Tuning a minibinder against a DUF3828 domain protein

The target was a DUF3828 domain-containing protein from Desulfobacterales, and the sequence used may represent just one of its domains. The binding site spanned several strands, the end of a helix and the neighboring loops, with a mix of greasy, polar and charged side chains. The binder was a 73-residue miniprotein.

Target sequence: MMKNLNRYSIMIPVILSLWALSLSPCQADDPDTVNVKFQEFVQEWVAKLQSSYLYTRDNPEIVEAKNQYIARYYHIDETSVQTDVKKSDGSSGIYTGVLQYNEYLFQSAGSTRQLAETGKFEPGPMRQMIEIFLYEKGSWVR

Starting binder sequence: RFEFRVERDEGQSREEFRAEVEEAARKFALRLRRSGSDRPAFISIEQDDDGSSVTIEFDPRSYALGDDRRKAL

Predicted complex (target, then binder):
Amino acid sequence: MMKNLNRYSIMIPVILSLWALSLSPCQADDPDTVNVKFQEFVQEWVAKLQSSYLYTRDNPEIVEAKNQYIARYYHIDETSVQTDVKKSDGSSGIYTGVLQYNEYLFQSAGSTRQLAETGKFEPGPMRQMIEIFLYEKGSWVR
Amino acid sequence: RFEFRVERDEGQSREEFRAEVEEAARKFALRLRRSGSDRPAFISIEQDDDGSSVTIEFDPRSYALGDDRRKAL
């Protein structure tokens, strides 16, 4: 049963947190503030990811496959963005943040390059992405 | 750069598999931080469309180098 390994991993942080309590640091943001900061951080990060793709709808990659041309580009579905913020065990003031989103490869096929580029792009293969961040000392870090 | 692939067990739902991988990744990120690592605890998890497997990348430089899909960040 895999639960025993998880118990050992959790127990170590709990012990360290007890010792940290005897030292009494008082520099933790409240959970609502941490969550608001994560939403702002994620909004900027997702925008950066979306704007950094090499190919876009207006400038797609064209590849030749099986006697046709495929125009394609990756795109993040911004409506699929989900976040989850959890406080680490104890009173260390450290949080983890999870960002989840779907990335699609949009594709358009045509008998010529121009027909592929100007055709209707349909969502193709999808990847579900999860990225994990840490919060400490008042900010979310990559 | 560190990357590996994990396959879902036959009796495990997609949601259960993803939750388990996410929890392990959170614990690993915290462990790196507590070990005094200077590197950001950046973990990227990519799940196949059918949910049968995930690829996990532990390389904070993956976005900094760029690849065939994205400019360097």

Every structure and effect here came from computational prediction, and none was measured. Each trial mutated the parent, meaning the best design so far, and was compared with it. Residues belong to the binder unless marked as the target's.

Trial 1. E23M + R33Y + I43T was expected to reduce affinity. In the parent's first helix, Glu23 and Arg33 formed salt bridges with target Lys86 and Glu136, respectively, while Ile43 on the second strand lay against target Ile132. The mutations removed both charges and made position 43 more polar. The mutant could not be placed reliably on the target, so its contacts offered no way to divide the blame.

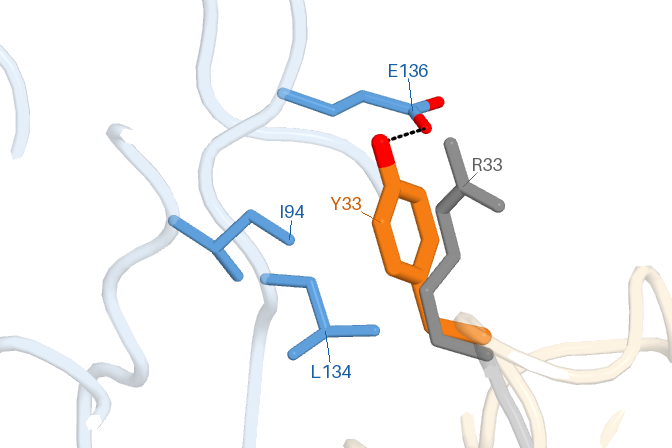
R33Y beside target Ile94, Leu134 and Glu136, with the old side chain in gray, the new one in orange and target residues in blue. These views use one predicted model apiece and draw its polar contacts as dashes; the text follows the consensus of the predictions, so the two can differ.

Trial 2. S44R + Q47I, both on the second strand, was expected to enhance affinity. Ser44 had hardly reached the target, whereas the longer Arg44 lay across target Met129 and Glu131. Ile47 kept the backbone hydrogen bond to target Gln128 and added a hydrophobic contact with target Ile130. Fuller side-chain coverage along the paired strands probably helped, and this design became the parent.

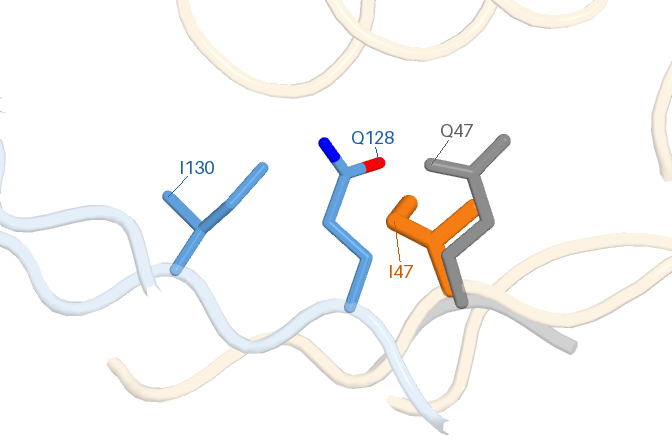
Q47I with target Gln128 and Ile130.

Trial 3. The combination R33H + R61M + R70F was predicted to reduce affinity. His33 traded the salt bridge to target Glu136 for a hydrogen bond, and position 61 in the second helix made no lasting contact in either form. In the C-terminal tail, Arg70 had hydrogen-bonded to target Ser52, Tyr53 and the Leu49 backbone, and paired with target Glu103. Phe70 occupied much the same spot without those polar bonds, a plausible source of the loss.

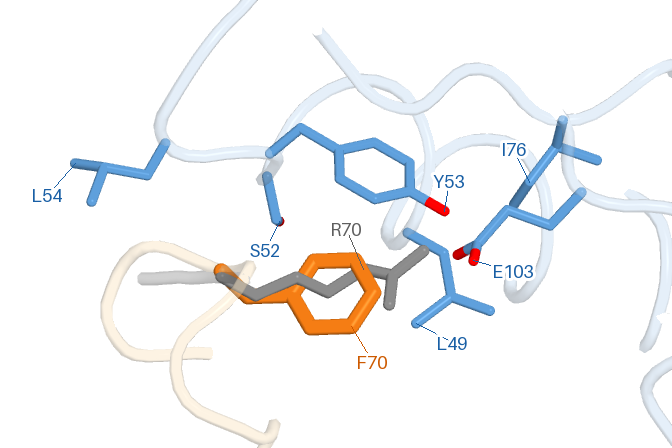
R70F among target Leu49, Ser52, Tyr53, Leu54, Ile76 and Glu103.

Trial 4. With D68P + R69P + R70F, all in the tail, expected affinity fell. Asp68 had only grazed the target, and Pro68 had no stable contact. Pro69 preserved the backbone bond to target Leu54 and avoided the like charge of target Arg127, but it gave up a salt bridge to target Glu103. Phe70 again lacked arginine's polar bonds, so neither position could now pair with that glutamate.

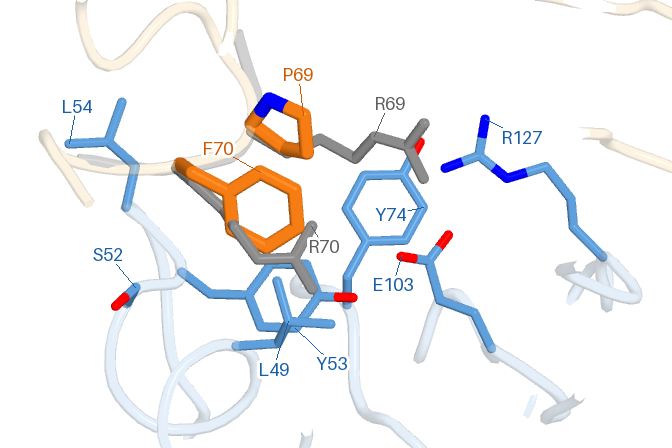
R70F and R69P near target Leu49, Ser52, Tyr53, Leu54, Tyr74, Glu103 and Arg127.

Trial 5. A29L + R33H + L65F was expected to enhance affinity and was carried forward. On the first helix, little Ala29 had fallen just short of a hydrophobic patch, and Leu29 reached it, touching target Ile132, Phe133 and Leu134. His33 rested against target Leu134 and hydrogen-bonded to target Glu136, while position 65 stayed off the interface. Since R33H had also appeared in a losing trial, filling the gap at 29 seemed the likelier explanation, though it was not tested alone.

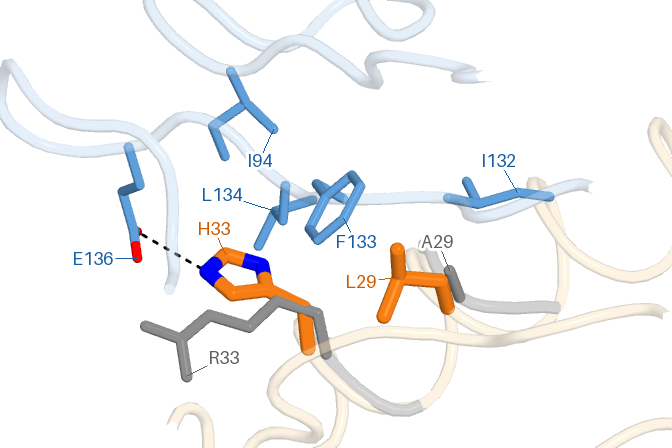
R33H and A29L with target Ile94, Ile132, Phe133, Leu134 and Glu136.

Trial 6. Affinity was expected to drop with I43V + D49E + R61M. Val43 kept the strand's backbone bond to target Ile132, the longer Glu49 only brushed target Pro125 and Met126, and Met61 stayed clear of the target. Elsewhere, Tyr63 lost contact with target Trp45 while Arg26 gained some packing. These changes did not clearly explain the result.

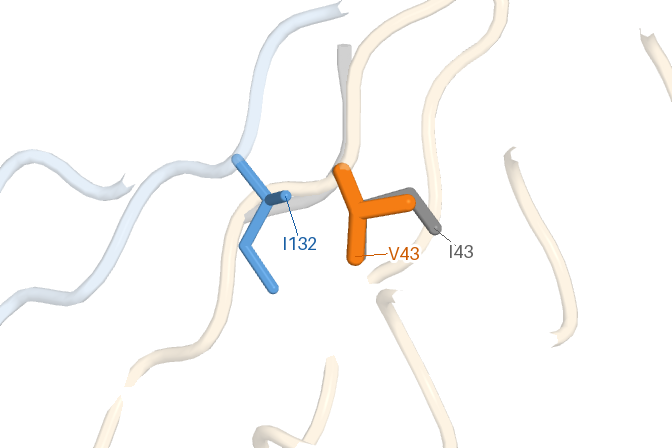
I43V next to target Ile132.

Trial 7. R18E + K27R + A41R improved the expected affinity, giving a new parent. In the loop before the second strand, Arg41 lay against target Arg142, where alanine had made little contact with anything. Glu18 gave up most of arginine's contact with target Gln128 and Ile130, but Arg14 and Ile47 picked up contacts with that glutamine. Position 27 remained uninvolved. The gain may have come from the longer reach at 41, the rearrangement near 18, or both.

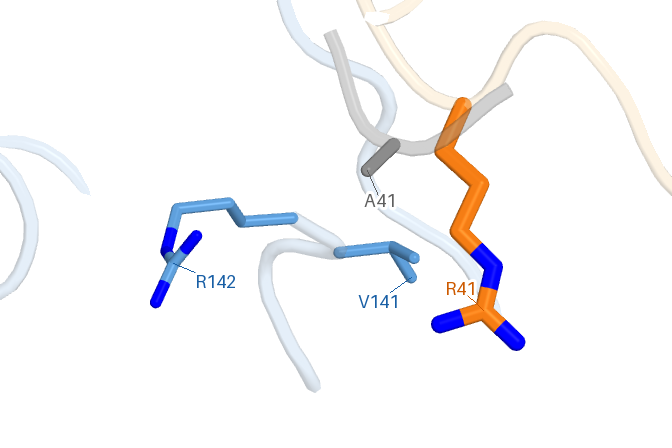
A41R alongside target Val141 and Arg142.

Trial 8. R14K + I43G + L73I was expected to reduce affinity sharply. Lys14, on the first helix, lost arginine's hydrogen bond to target Gln128. Gly43 kept the backbone bond to target Ile132, and the terminal Ile73 still touched target Trp45 and Lys48. So few changed contacts hardly accounted for so large a drop, although glycine's flexibility may have destabilized the strand.

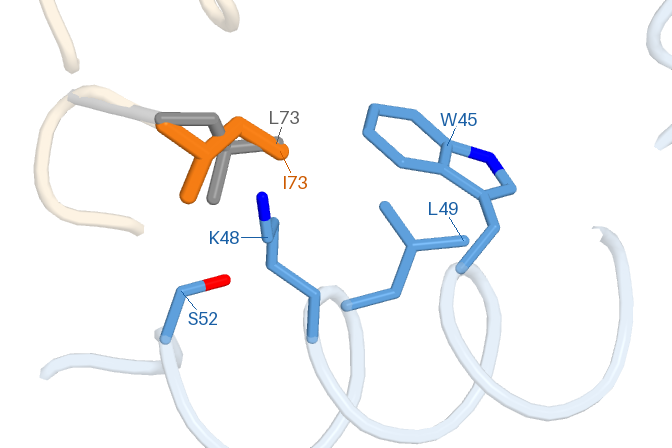
L73I near target Trp45, Lys48, Leu49 and Ser52.

Trial 9. A large reduction in affinity was predicted for R26F + K71Q. Phe26, on the first helix, removed the like-charge encounter with target Lys86 and sat against target Ser88 and Thr96. Gln71 retained the tail's backbone bond to target Ser52 and also touched target Leu54. However, Leu30, Ile47 and Tyr63 each lost packing, suggesting a poorer fit across the interface despite the relief of an apparent repulsion.

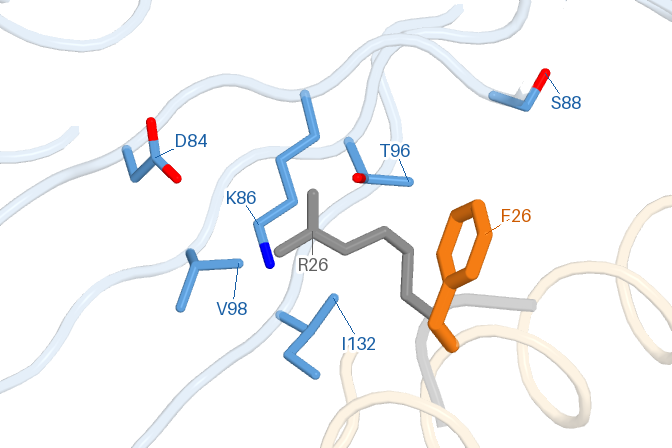
R26F among target Asp84, Lys86, Ser88, Thr96, Val98 and Ile132.

Trial 10. E46I + K71I was expected to reduce affinity greatly. Ile46 on the second strand still touched target Arg127 and Met129, but could not replace glutamate's salt bridge to the arginine. Ile71 lost the backbone bond to target Ser52, perhaps because a branched side chain shifted the tail. Both mutations had sacrificed a specific polar interaction for a greasier side chain.

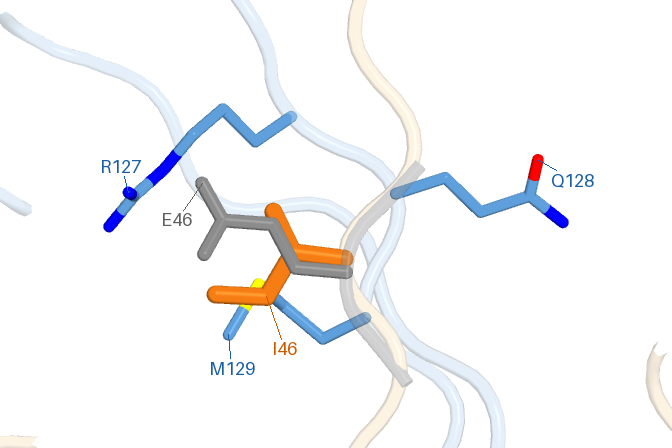
E46I with target Arg127, Gln128 and Met129.

Trial 11. Expected affinity fell steeply with R26L + F42V + D49M. In the parent, Arg26 had lain along target Lys86 and Thr96, the loop residue Phe42 had covered target Phe133 and Arg142, and Asp49 had skimmed target Pro125 and Met126. Valine may have been too small to stand in for the aromatic ring, but the prediction gave no trustworthy binding arrangement in which to check.

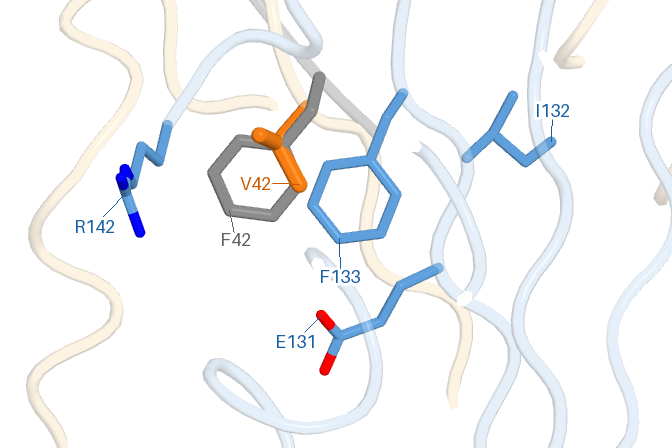
F42V near target Glu131, Ile132, Phe133 and Arg142.

Trial 12. E18L + L29A + H33R was expected to reduce affinity by a wide margin. Leu18 made no consistent contact, where glutamate had made only a faint one. Ala29 withdrew from target Ile132 and Leu134, and Arg33 recovered the salt bridge to target Glu136 but lacked histidine's contact with target Ile94. The result fit the idea that hydrophobic coverage here mattered more than that ion pair.

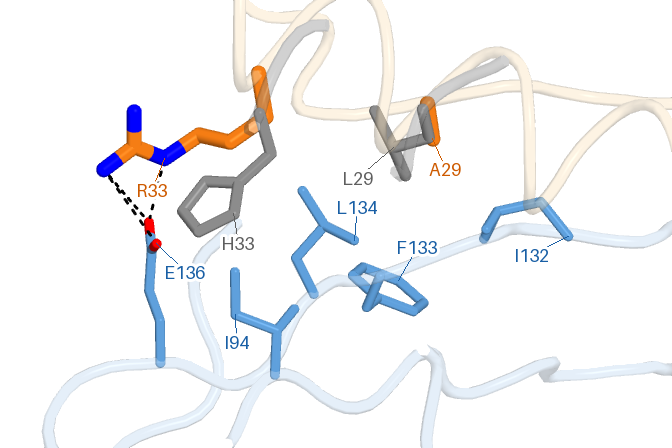
H33R and L29A with target Ile94, Ile132, Phe133, Leu134 and Glu136.

Trial 13. For R26Q + R70Y, the expectation was much lower affinity. Gln26 left target Lys86 and Thr96 and touched target Ile132 instead. Tyr70 stayed against target Leu49, Ser52 and Tyr53, but despite its hydroxyl it reproduced none of arginine's polar bonds. Leu73 also came away from target Trp45 and Lys48, which suggested a loosened tail.

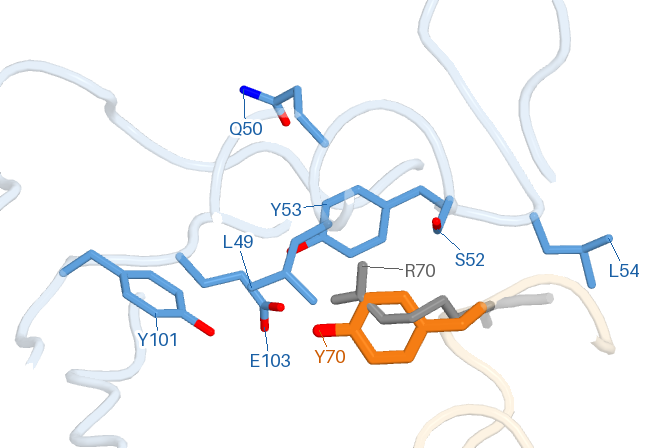
R70Y among target Leu49, Gln50, Ser52, Tyr53, Leu54, Tyr101 and Glu103.

Trial 14. R41Q + L73S was expected to reduce affinity substantially. Gln41 still leaned on target Arg142, as arginine had. Small, polar Ser73 abandoned target Trp45 and Lys48, and Tyr63 lost contact with the same tryptophan. Uncovering that large aromatic side chain was a likely cost, though the two mutations were not separated.

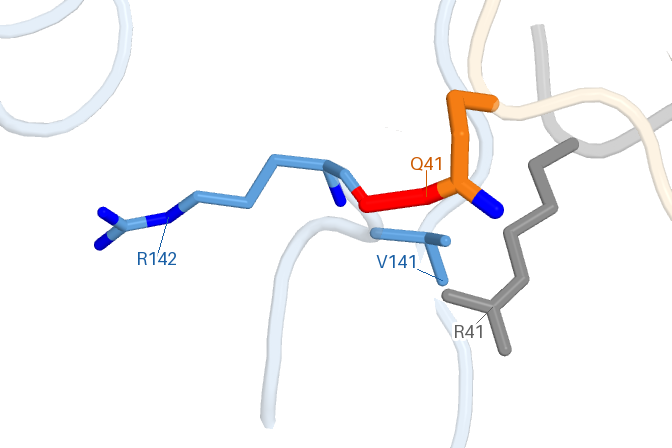
R41Q beside target Val141 and Arg142.

Trial 15. E18V + L32F, both on the first helix, was expected to enhance affinity and became the parent. Val18 lightly touched target Gln128 and Ile130, where glutamate had grazed only the former, and position 32 had no regular target contact before or after. Farther away, Asp49 gained a backbone bond and packing with target Met126. This extension of the strand pairing may have helped, but the contacts did not show how the mutations produced it.

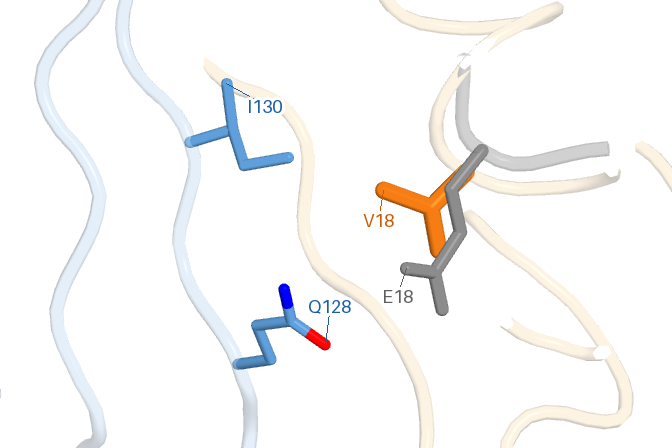
E18V with target Gln128 and Ile130.

Trial 16. The tail mutations R70I + K71F brought a large drop in expected affinity. Ile70 lost arginine's whole network and merely brushed target Leu54, while Phe71 gave up both the backbone bond and the packing with target Ser52. Hydrophobic side chains apparently could not hold the tail against a helix end that offered polar partners.

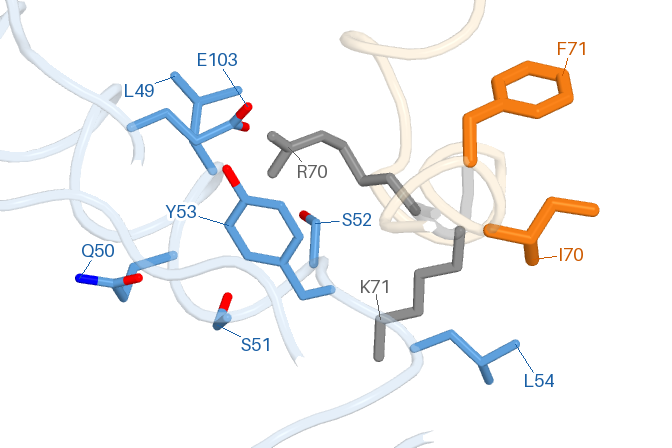
R70I and K71F near target Leu49, Gln50, Ser51, Ser52, Tyr53, Leu54 and Glu103.

Trial 17. R14K + Y63D + L73V was expected to reduce affinity markedly. Tyr63, on the second helix, had lain against target Trp45 and Leu49 and hydrogen-bonded to target Glu131. Asp63 did neither, and Lys14 lost the bond to target Gln128. The binder shifted, and Val73 ended up at target Arg72, far from its former partners. Shrinking both residues that covered the tryptophan may have unseated this side of the binder.

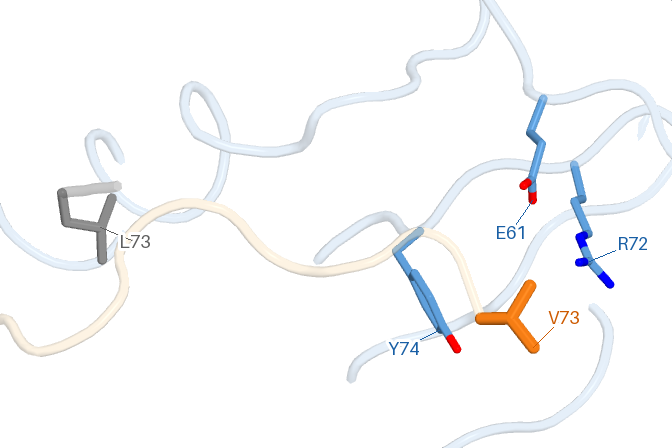
L73V with target Glu61, Arg72 and Tyr74, the old binder overlaid on the new pose.

Trial 18. Much weaker binding was predicted for R14K + Y63N + L73Q. Lys14 again only grazed target Gln128, neither Asn63 nor Gln73 held on to the target, and the binder moved out of the parent's position. Asparagine is neutral, so aspartate's charge was unlikely to be the whole story in the previous trial. The lost hydrophobic bulk at 63 and 73 fit both results, as did the shared R14K.

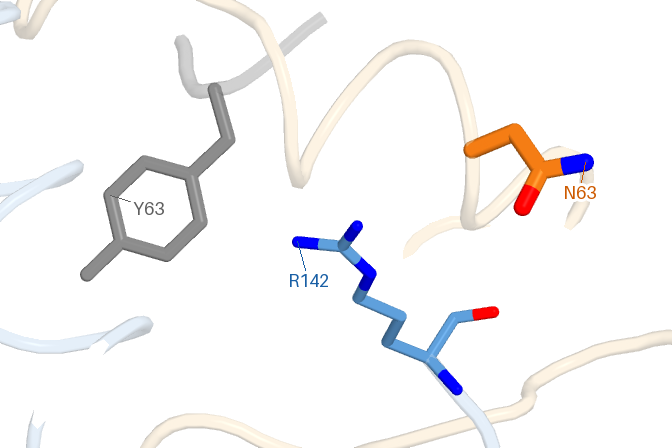
Y63N with target Arg142, the old binder overlaid on the new pose.

Trial 19. E23D + R70S was expected to reduce affinity considerably. Glu23 had been only marginally in touch with target Lys86, and the shorter aspartate lost even that. Ser70 made just glancing contact with target Tyr55 and Tyr74, with none of arginine's bonds. Polarity alone seemed insufficient at 70, where arginine also supplied length and positive charge.

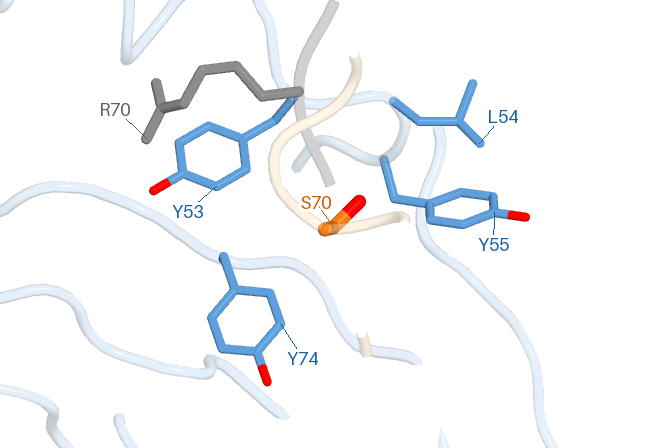
R70S near target Tyr53, Leu54, Tyr55 and Tyr74, the old binder overlaid on the new pose.

The best design overall came from trial 15. It differed from the start by R18V + K27R + A29L + L32F + R33H + A41R + S44R + Q47I + L65F, had a confidently modelled interface, and was expected to bind far more tightly.

Final binder sequence: RFEFRVERDEGQSREEFVAEVEEAARRFLLRFHRSGSDRPRFIRIEIDDDGSSVTIEFDPRSYAFGDDRRKAL

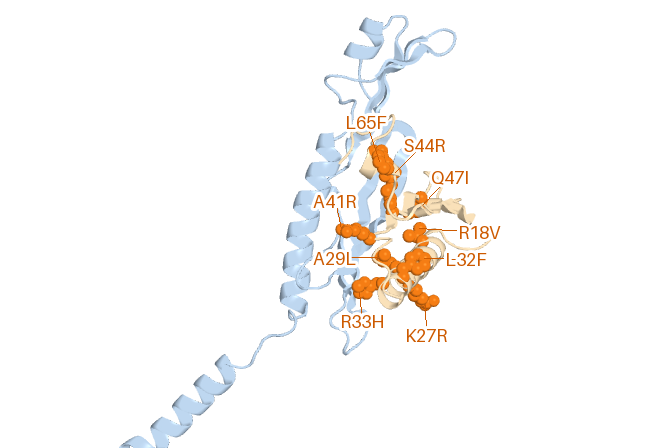
The whole final complex, with the target in pale blue, the binder in pale orange and side chains that differ from the start as orange spheres.

What did this target want? Mutations always came in groups, so the preferences at single positions remained inferences. The predictions favored a binder strand paired backbone to backbone with the target from Met126 to Ile132, through Ile43, Ile45, Ile47 and Asp49. Along it they favored the long Arg44, hydrophobic Ile47 and acidic Glu46 opposite target Arg127. On the first helix, they favored Leu29 filling the patch around target Ile132 and Leu134, His33 beside target Glu136, Arg14 bonding to target Gln128, and Arg26 despite the nearby positive charge. Long Arg41 and aromatic Phe42 covered target Arg142 and Phe133.

At the target's helix, the predictions favored bulky Tyr63 and Leu73 over target Trp45, with Arg69, Arg70 and Lys71 holding the tail through backbone and side-chain bonds. Every design that replaced Arg70 lost ground, whether the substitute was aromatic, aliphatic or small and polar, as did every design that altered Arg14, Arg26, Ile43, Lys71 or Leu73. The predictions argued against shrinking the hydrophobic anchors or trading the tail's polar bonds for grease, and in favor of filling gaps beside contacts already in place.